# A nanobody on the helices and strand of a putative quinol monooxygenase

The surface covered by this nanobody lay toward the C-terminal end of a putative quinol monooxygenase from Shimia. It comprised a helical stretch and the strand that follows, with aromatic and aliphatic side chains set among charged ones.

Target sequence: MPVFVVVAEVEAGDGHEETMAAELDVLAKASRAEAGCVQYSLCEEEGAIGTWLIYEVWQSEMHWRQHLETDVFRAFKFDVLPNIGRLSARKFRLVR

Starting nanobody: EVQLVESGGGLVQAGGSLRLSCVASGITSGLKDMAWYRQPPGNERDWVATIFGDLLWYADSVKGRFTVSRDNAKNTLYLQMNSLEPEDTATYYCWDNSNSIWGQGTLVTVSS

Predicted complex (target, then binder):
Amino acid sequence: MPVFVVVAEVEAGDGHEETMAAELDVLAKASRAEAGCVQYSLCEEEGAIGTWLIYEVWQSEMHWRQHLETDVFRAFKFDVLPNIGRLSARKFRLVR
Amino acid sequence: EVQLVESGGGLVQAGGSLRLSCVASGITSGLKDMAWYRQPPGNERDWVATIFGDLLWYADSVKGRFTVSRDNAKNTLYLQMNSLEPEDTATYYCWDNSNSIWGQGTLVTVSS
């Protein structure tokens, strides 16, 4: 089965940069331990305080959908994120 | 500029139903990642329901009673609330993740 790739972009609202960084660290650590997580790399954007990129590789889309149902992801998306920033995600297929 | 305006709140007896609407103006990409939150009097804002692409999520307290839906032609997000309980009393807010924008809220009061 080909891997499933997701690129997420996260932006903190003004004054929430440190809180977002801490929350993303918690999310990244938990996500790396999930079944089917091949890679979960949290990157800060050079020259843009409060902006991150997450490069995710999952064994399948099913594993990524299961990730969306974890307590850690749900707490982040529903309870944390709307107070401190925004997140978008794009799905990709590996071609080489 | 995107703005969200909620409507449909009001006073209803326990067991009743209401449908909330959230009209989005200044539309950019459709209603892809939107949510309903509520703030009970004197309490913090709680998550209620989310539409994210083809996924629908509900807080446990409303699952089976509330339904979130959208009408892209009218740029409107809906929350159908059935079997209302006094604990559902709150100001209900619409939130759009894509633009990081909140609506102004609509008050729902459920009397026993």

Residues are numbered sequentially along each chain, so the nanobody's numbers follow no antibody scheme. All structures and effects on binding described here were computed, and none was measured.

In the starting model, the nanobody's CDR1 and CDR2 faced the helices, while CDR3 reached the strand at target Arg86 and Leu87. Framework aromatics took part as well, with Tyr37 and Trp47 lying against target Phe78, and Tyr37 and Trp102 against target Pro82. Each variant carried one mutation in the nanobody and was compared with the best design so far.

## D33K

Following D33K, predicted binding to the target was greatly reduced. Asp33 in CDR1 had formed a salt bridge with target Lys77, and with lysine in its place the nanobody could not be positioned reliably. The charge reversal presumably removed an attraction and set two positive groups against each other. Asp33 was kept.

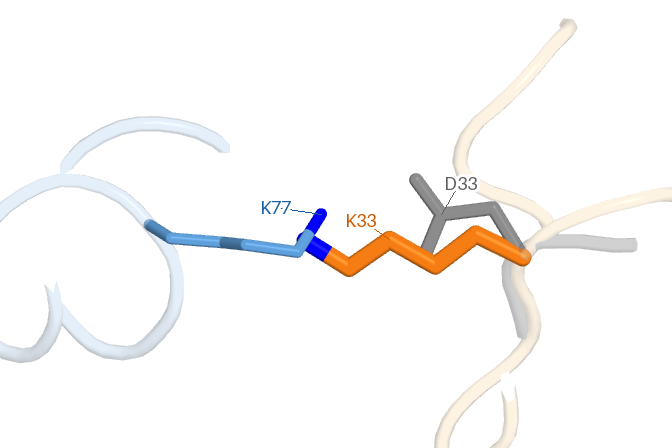
D33K laid onto the earlier design's pose near target Lys77, with the old side chain gray, the new one orange and target residues blue. The close-ups each come from a single predicted structure, whose polar contacts are dashed; the description keeps to bonds found in a majority of the models.

## T50M

As a result of T50M, much of the computed affinity was lost. Thr50 in CDR2 had rested against target Phe78, whereas the methionine variant gave no trustworthy pose. Methionine usually suits an aromatic neighbor, so its length may have been the difficulty at a spot that a short side chain already filled. Threonine stayed.

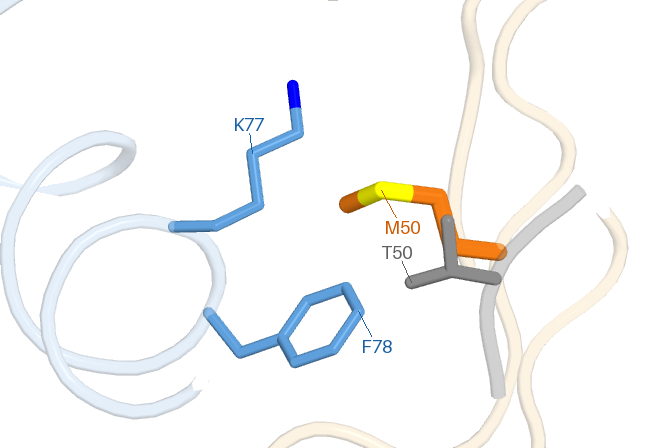
T50M beside target Lys77 and Phe78.

## W57H

The W57H variant was predicted to bind far less tightly than the starting design. Trp57 in CDR2 had spread across target Leu68, Glu69 and Phe78 and made a hydrogen bond to Glu69. With histidine, the placement of the nanobody became uncertain. An imidazole can also donate a hydrogen bond, but it probably offered too little nonpolar surface to replace the indole, which was retained.

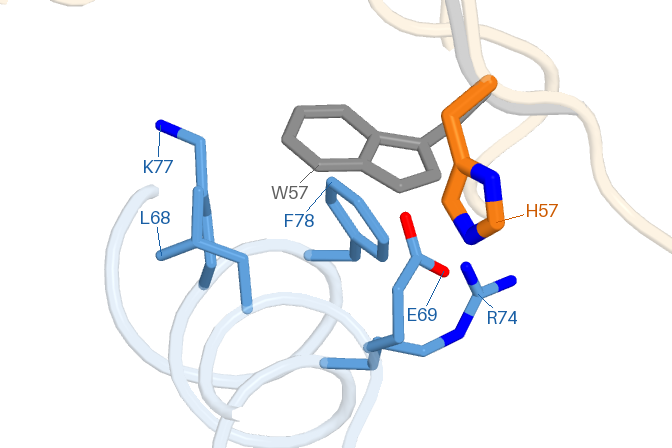
W57H overlaid on the earlier design's pose, with target Leu68, Glu69, Arg74, Lys77 and Phe78.

## L55I

The thing to know about L55I is that it strengthened the modelled interaction. Leu55 in CDR2 had only grazed target Arg65 and Leu68, but isoleucine settled against Arg65, and the nanobody's Trp57 picked up a contact with target Lys77. The two residues are isomers, so the gain likely came from shape, with the beta-branched chain fitting better along the arginine. This variant became the best design so far.

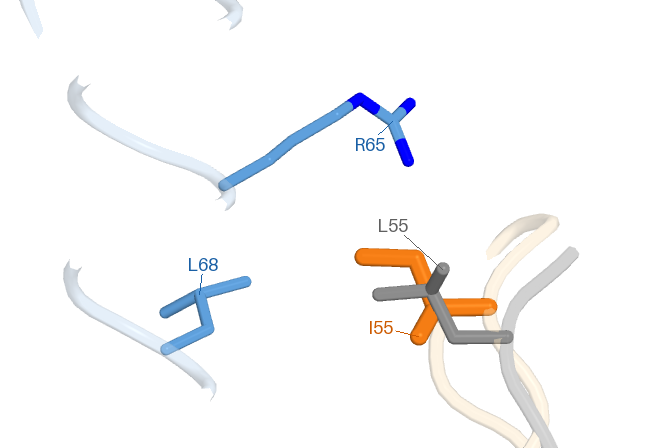
L55I next to target Arg65 and Leu68.

## G53D

Owing to G53D, the predicted complex strengthened. Gly53 in CDR2 had made no consistent contact, whereas aspartate formed a salt bridge with Lys91 on the target's strand. Nearby in the loop, Ile55 gained packing against target Trp64, and Trp57 a hydrogen bond to the backbone of target Leu68. The new charge pair may have helped seat the whole loop. G53D was carried forward together with L55I.

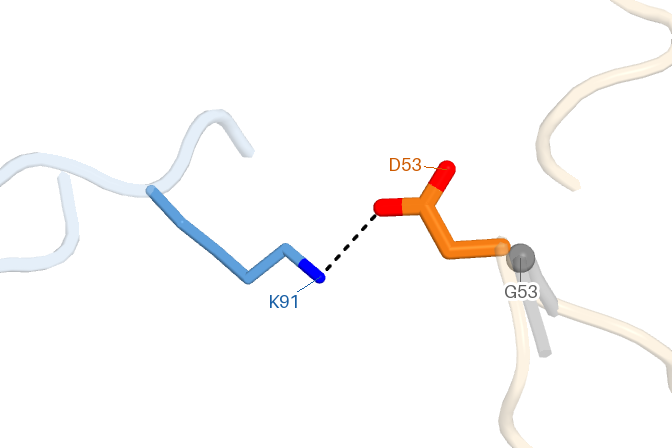
G53D and target Lys91.

## I55L

Following I55L, which restored the original leucine with Asp53 now present, computed binding was reduced. Isoleucine had leaned on target Trp64 and Arg65, while leucine again just brushed Arg65 and Leu68. The nanobody's Trp57 also lost its contact with target Lys77 and its hydrogen bond to the Leu68 backbone. The preference for isoleucine thus held with either residue at position 53, and Ile55 remained.

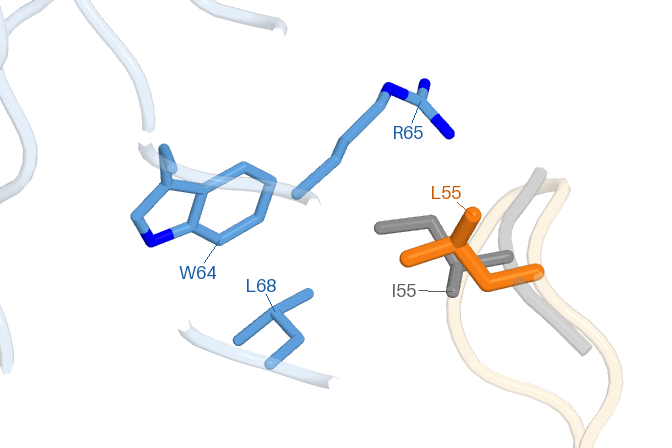
I55L among target Trp64, Arg65 and Leu68.

## F52K

As a result of F52K, predicted affinity fell sharply. Phe52 in CDR2, which had started out against target Lys77, by now lay against target Trp64. The lysine variant yielded no dependable arrangement of the complex. It gave up an aromatic contact and brought a positive charge to an already basic surface, and either change could have been responsible. Phenylalanine was kept.

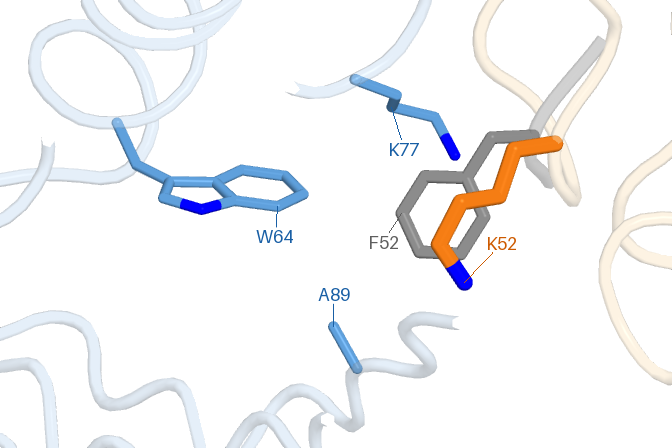
F52K with target Trp64, Lys77 and Ala89.

## D33I

The D33I variant was expected to bind much less tightly than the best design so far. Isoleucine could not reproduce the salt bridge from Asp33 to target Lys77, and no convincing pose emerged. Since this side chain is neutral, repulsion alone was unlikely to be the trouble at position 33. Loss of the carboxylate was the simpler explanation for both substitutions, and aspartate stayed.

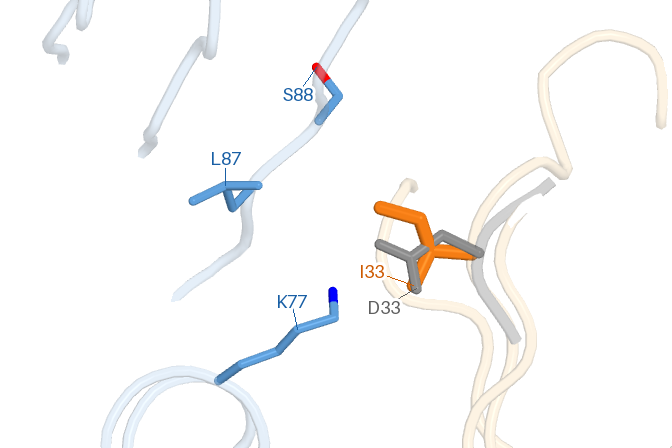
D33I placed on the earlier design's pose, near target Lys77, Leu87 and Ser88.

## I55E

I55E greatly weakened the modelled interaction. Where isoleucine had packed against target Trp64 and Arg65, glutamate hardly met Arg65 and formed no salt bridge with it. The rest of CDR2 suffered too: Asp54 lost its own salt bridge to Arg65, Phe52 its contact with Trp64, and Trp57 its hydrogen bond to the target's Leu68 backbone.

An acid beside an arginine looks attractive, but here it made a third consecutive negative charge in the loop. Taken with the leucine result, this suggested that position 55 needed a nonpolar side chain of the right shape. Isoleucine was retained.

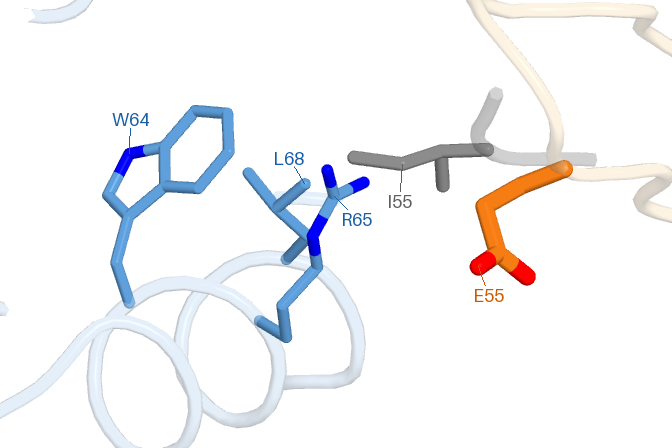
I55E facing target Trp64, Arg65 and Leu68.

## D53R

Owing to D53R, the computed complex weakened severely. Asp53 had paired with target Lys91, and the arginine variant could not be placed with any certainty. Glycine had been tolerated here without a salt bridge, so losing that bond was probably only part of the cost. A bulky cation near target Arg90 and Lys91 likely added repulsion or crowding. The design kept Asp53.

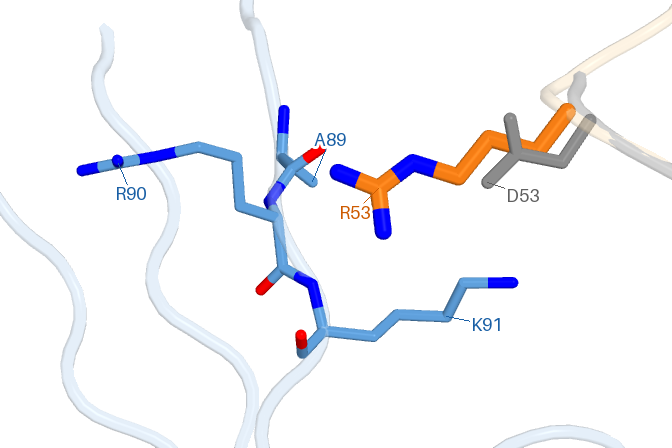
D53R superposed on the earlier design's pose, by target Ala89, Arg90 and Lys91.

## N99L

Following N99L, predicted binding was essentially unaltered. Asn99 in CDR3 had only skimmed target Arg86, and leucine did the same. The side chain appeared to sit at the margin of the interface, where exchanging an amide for a hydrocarbon of similar size mattered little. The mutation was not adopted.

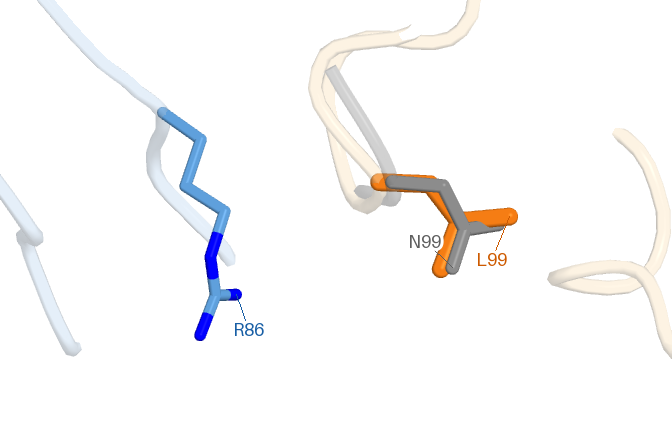
N99L near target Arg86.

## D33Y

As a result of D33Y, a large share of the expected affinity was lost. The salt bridge between Asp33 and target Lys77 was removed, and the position of the nanobody was left in doubt. Tyrosine can engage a lysine through its ring or hydroxyl, but neither seemed to substitute for a compact negative charge. Asp33 again stayed.

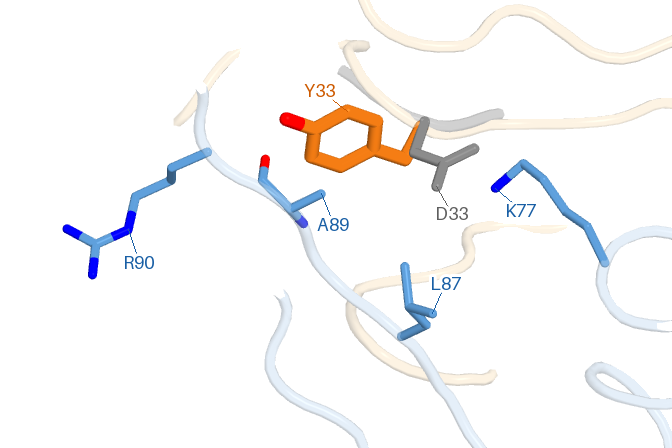
D33Y laid onto the earlier design's pose, with target Lys77, Leu87, Ala89 and Arg90.

## N97T

The N97T variant was predicted to bind far more tightly than the best design so far. Asn97 in CDR3 had made a hydrogen bond to the backbone of target Leu87. Threonine bonded to Leu87 main chain to main chain and also packed against it.

Beta-branched residues favor an extended backbone, which may have helped CDR3 pair with the target's strand while the methyl group supplied nonpolar contact. The improvement came even though Trp57 lost its hydrogen bond to the target's Leu68 backbone. N97T joined L55I and G53D in the design.

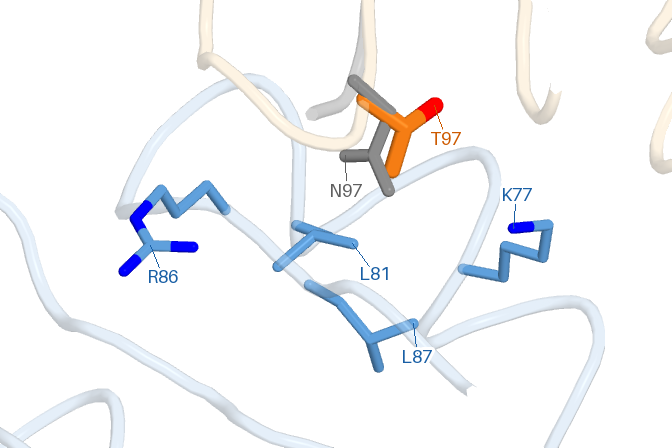
N97T with target Lys77, Leu81, Arg86 and Leu87.

## N99P

N99P substantially weakened the predicted interaction. Like asparagine, proline made only a glancing contact with target Arg86, but the interface around it shifted. Thr97 lost its main-chain bond to target Leu87, Ile55 left target Trp64, and Lys32 in CDR1 lost a hydrogen bond it had been making to the backbone of target Ala89. New contacts from Phe52 to target Leu68 and from Ser98 to Arg86 did not compensate.

Because leucine had been tolerated here, the likely cause was proline's constrained backbone pulling CDR3 out of line with the strand. Asn99 was kept.

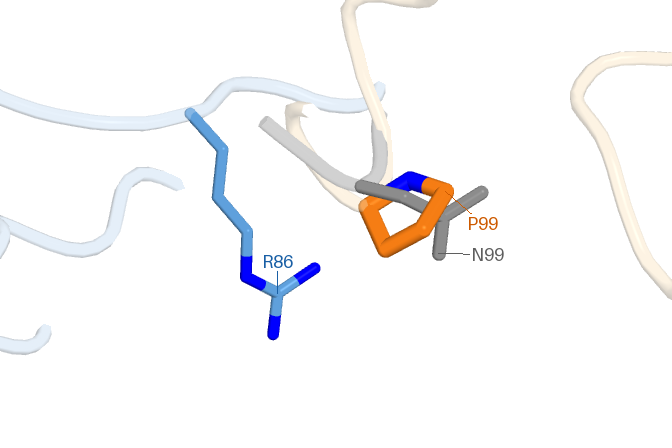
N99P beside target Arg86.

## W57T

Owing to W57T, the modelled complex became much weaker. Trp57 had covered target Leu68, Lys77 and Phe78 and hydrogen-bonded to Glu69, whereas threonine scarcely reached Glu69, Arg74 and Phe78. Farther away, the nanobody's Lys32 lost its bond to target Ala89, and Ser100 its packing against target Arg86. As with histidine, a smaller side chain apparently could not span this helical patch, so tryptophan remained.

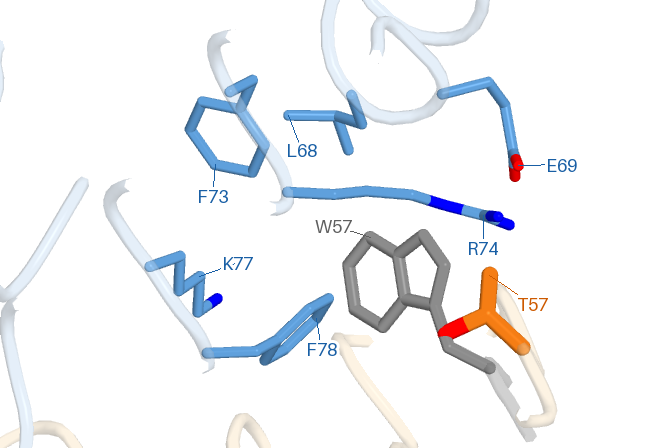
W57T amid target Leu68, Glu69, Phe73, Arg74, Lys77 and Phe78.

## S100N

Following S100N, computed binding was reduced. Ser100 in CDR3 had lain against target Arg86 and made a hydrogen bond to the backbone of target Gly85. Asparagine kept the packing but not the bond, perhaps because its amide was too long for the geometry that suited a hydroxyl. The contacts from Lys32 to target Ala89 and from Ile55 to target Trp64 also disappeared, for no obvious local reason. Serine stayed.

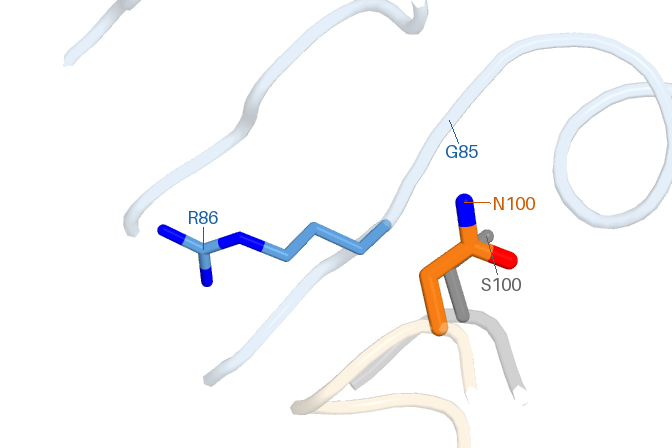
S100N alongside target Gly85 and Arg86.

## D33P

As a result of D33P, predicted affinity dropped steeply. Proline removed the salt bridge from Asp33 to target Lys77, and the model settled on no reliable pose. It may also have distorted CDR1, but the missing carboxylate was what it shared with lysine, isoleucine and tyrosine at this position. Aspartate was retained.

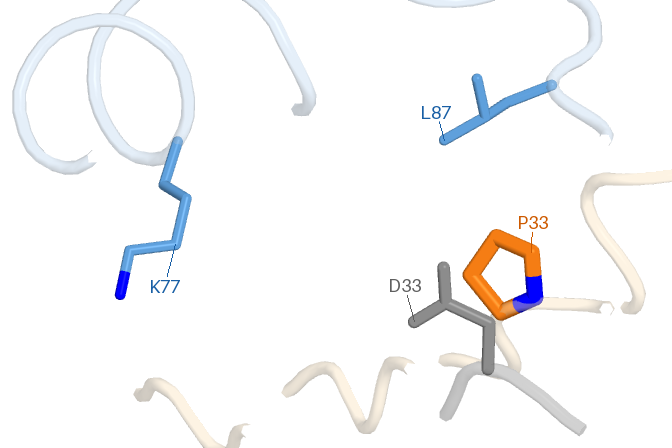
D33P overlaid on the earlier design's pose, near target Lys77 and Leu87.

## The resulting design

The best design overall was G53D+L55I+N97T. It was predicted to bind far better than the starting nanobody, and its interface was modelled with confidence.

Final nanobody: EVQLVESGGGLVQAGGSLRLSCVASGITSGLKDMAWYRQPPGNERDWVATIFDDILWYADSVKGRFTVSRDNAKNTLYLQMNSLEPEDTATYYCWDTSNSIWGQGTLVTVSS

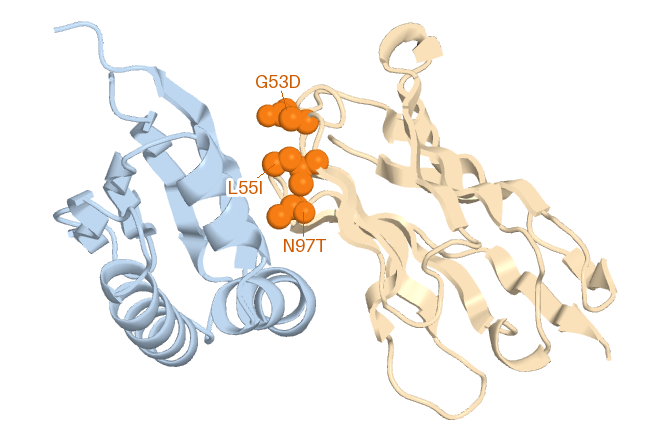
The whole final complex, with the target pale blue, the nanobody pale orange and the side chains that differ from the start as orange spheres.

## What this target wants from a binder

The predictions favored acidic residues placed opposite the target's basic ones: Asp33 at Lys77, Asp53 at Lys91 and Asp54 at Arg65. No tested replacement for Asp33 was tolerated, while Asp54 was never varied.

Over the helices, they favored nonpolar contact of particular sizes and shapes. The nanobody's large Trp57 spanned target Leu68, Lys77 and Phe78, Phe52 met Trp64, beta-branched Ile55 fitted against Trp64 and Arg65, and compact Thr50 sat on Phe78. Tyr37, Trp47, Trp95 and Trp102 covered target Phe78 and Pro82, though their contribution went untested.

Along the strand, the models favored a CDR3 able to bond to the target's backbone, with threonine at position 97 pairing with Leu87 and a small hydroxyl at position 100 reaching Gly85. Position 99 accepted either asparagine or leucine.

The changes to avoid, on these predictions, were positive charge at nanobody positions 33, 52 or 53, loss of the acid at 33, and an added acid or a return to leucine at 55. The same went for a smaller residue at 57, a longer one at 50 or 100, and proline at 99.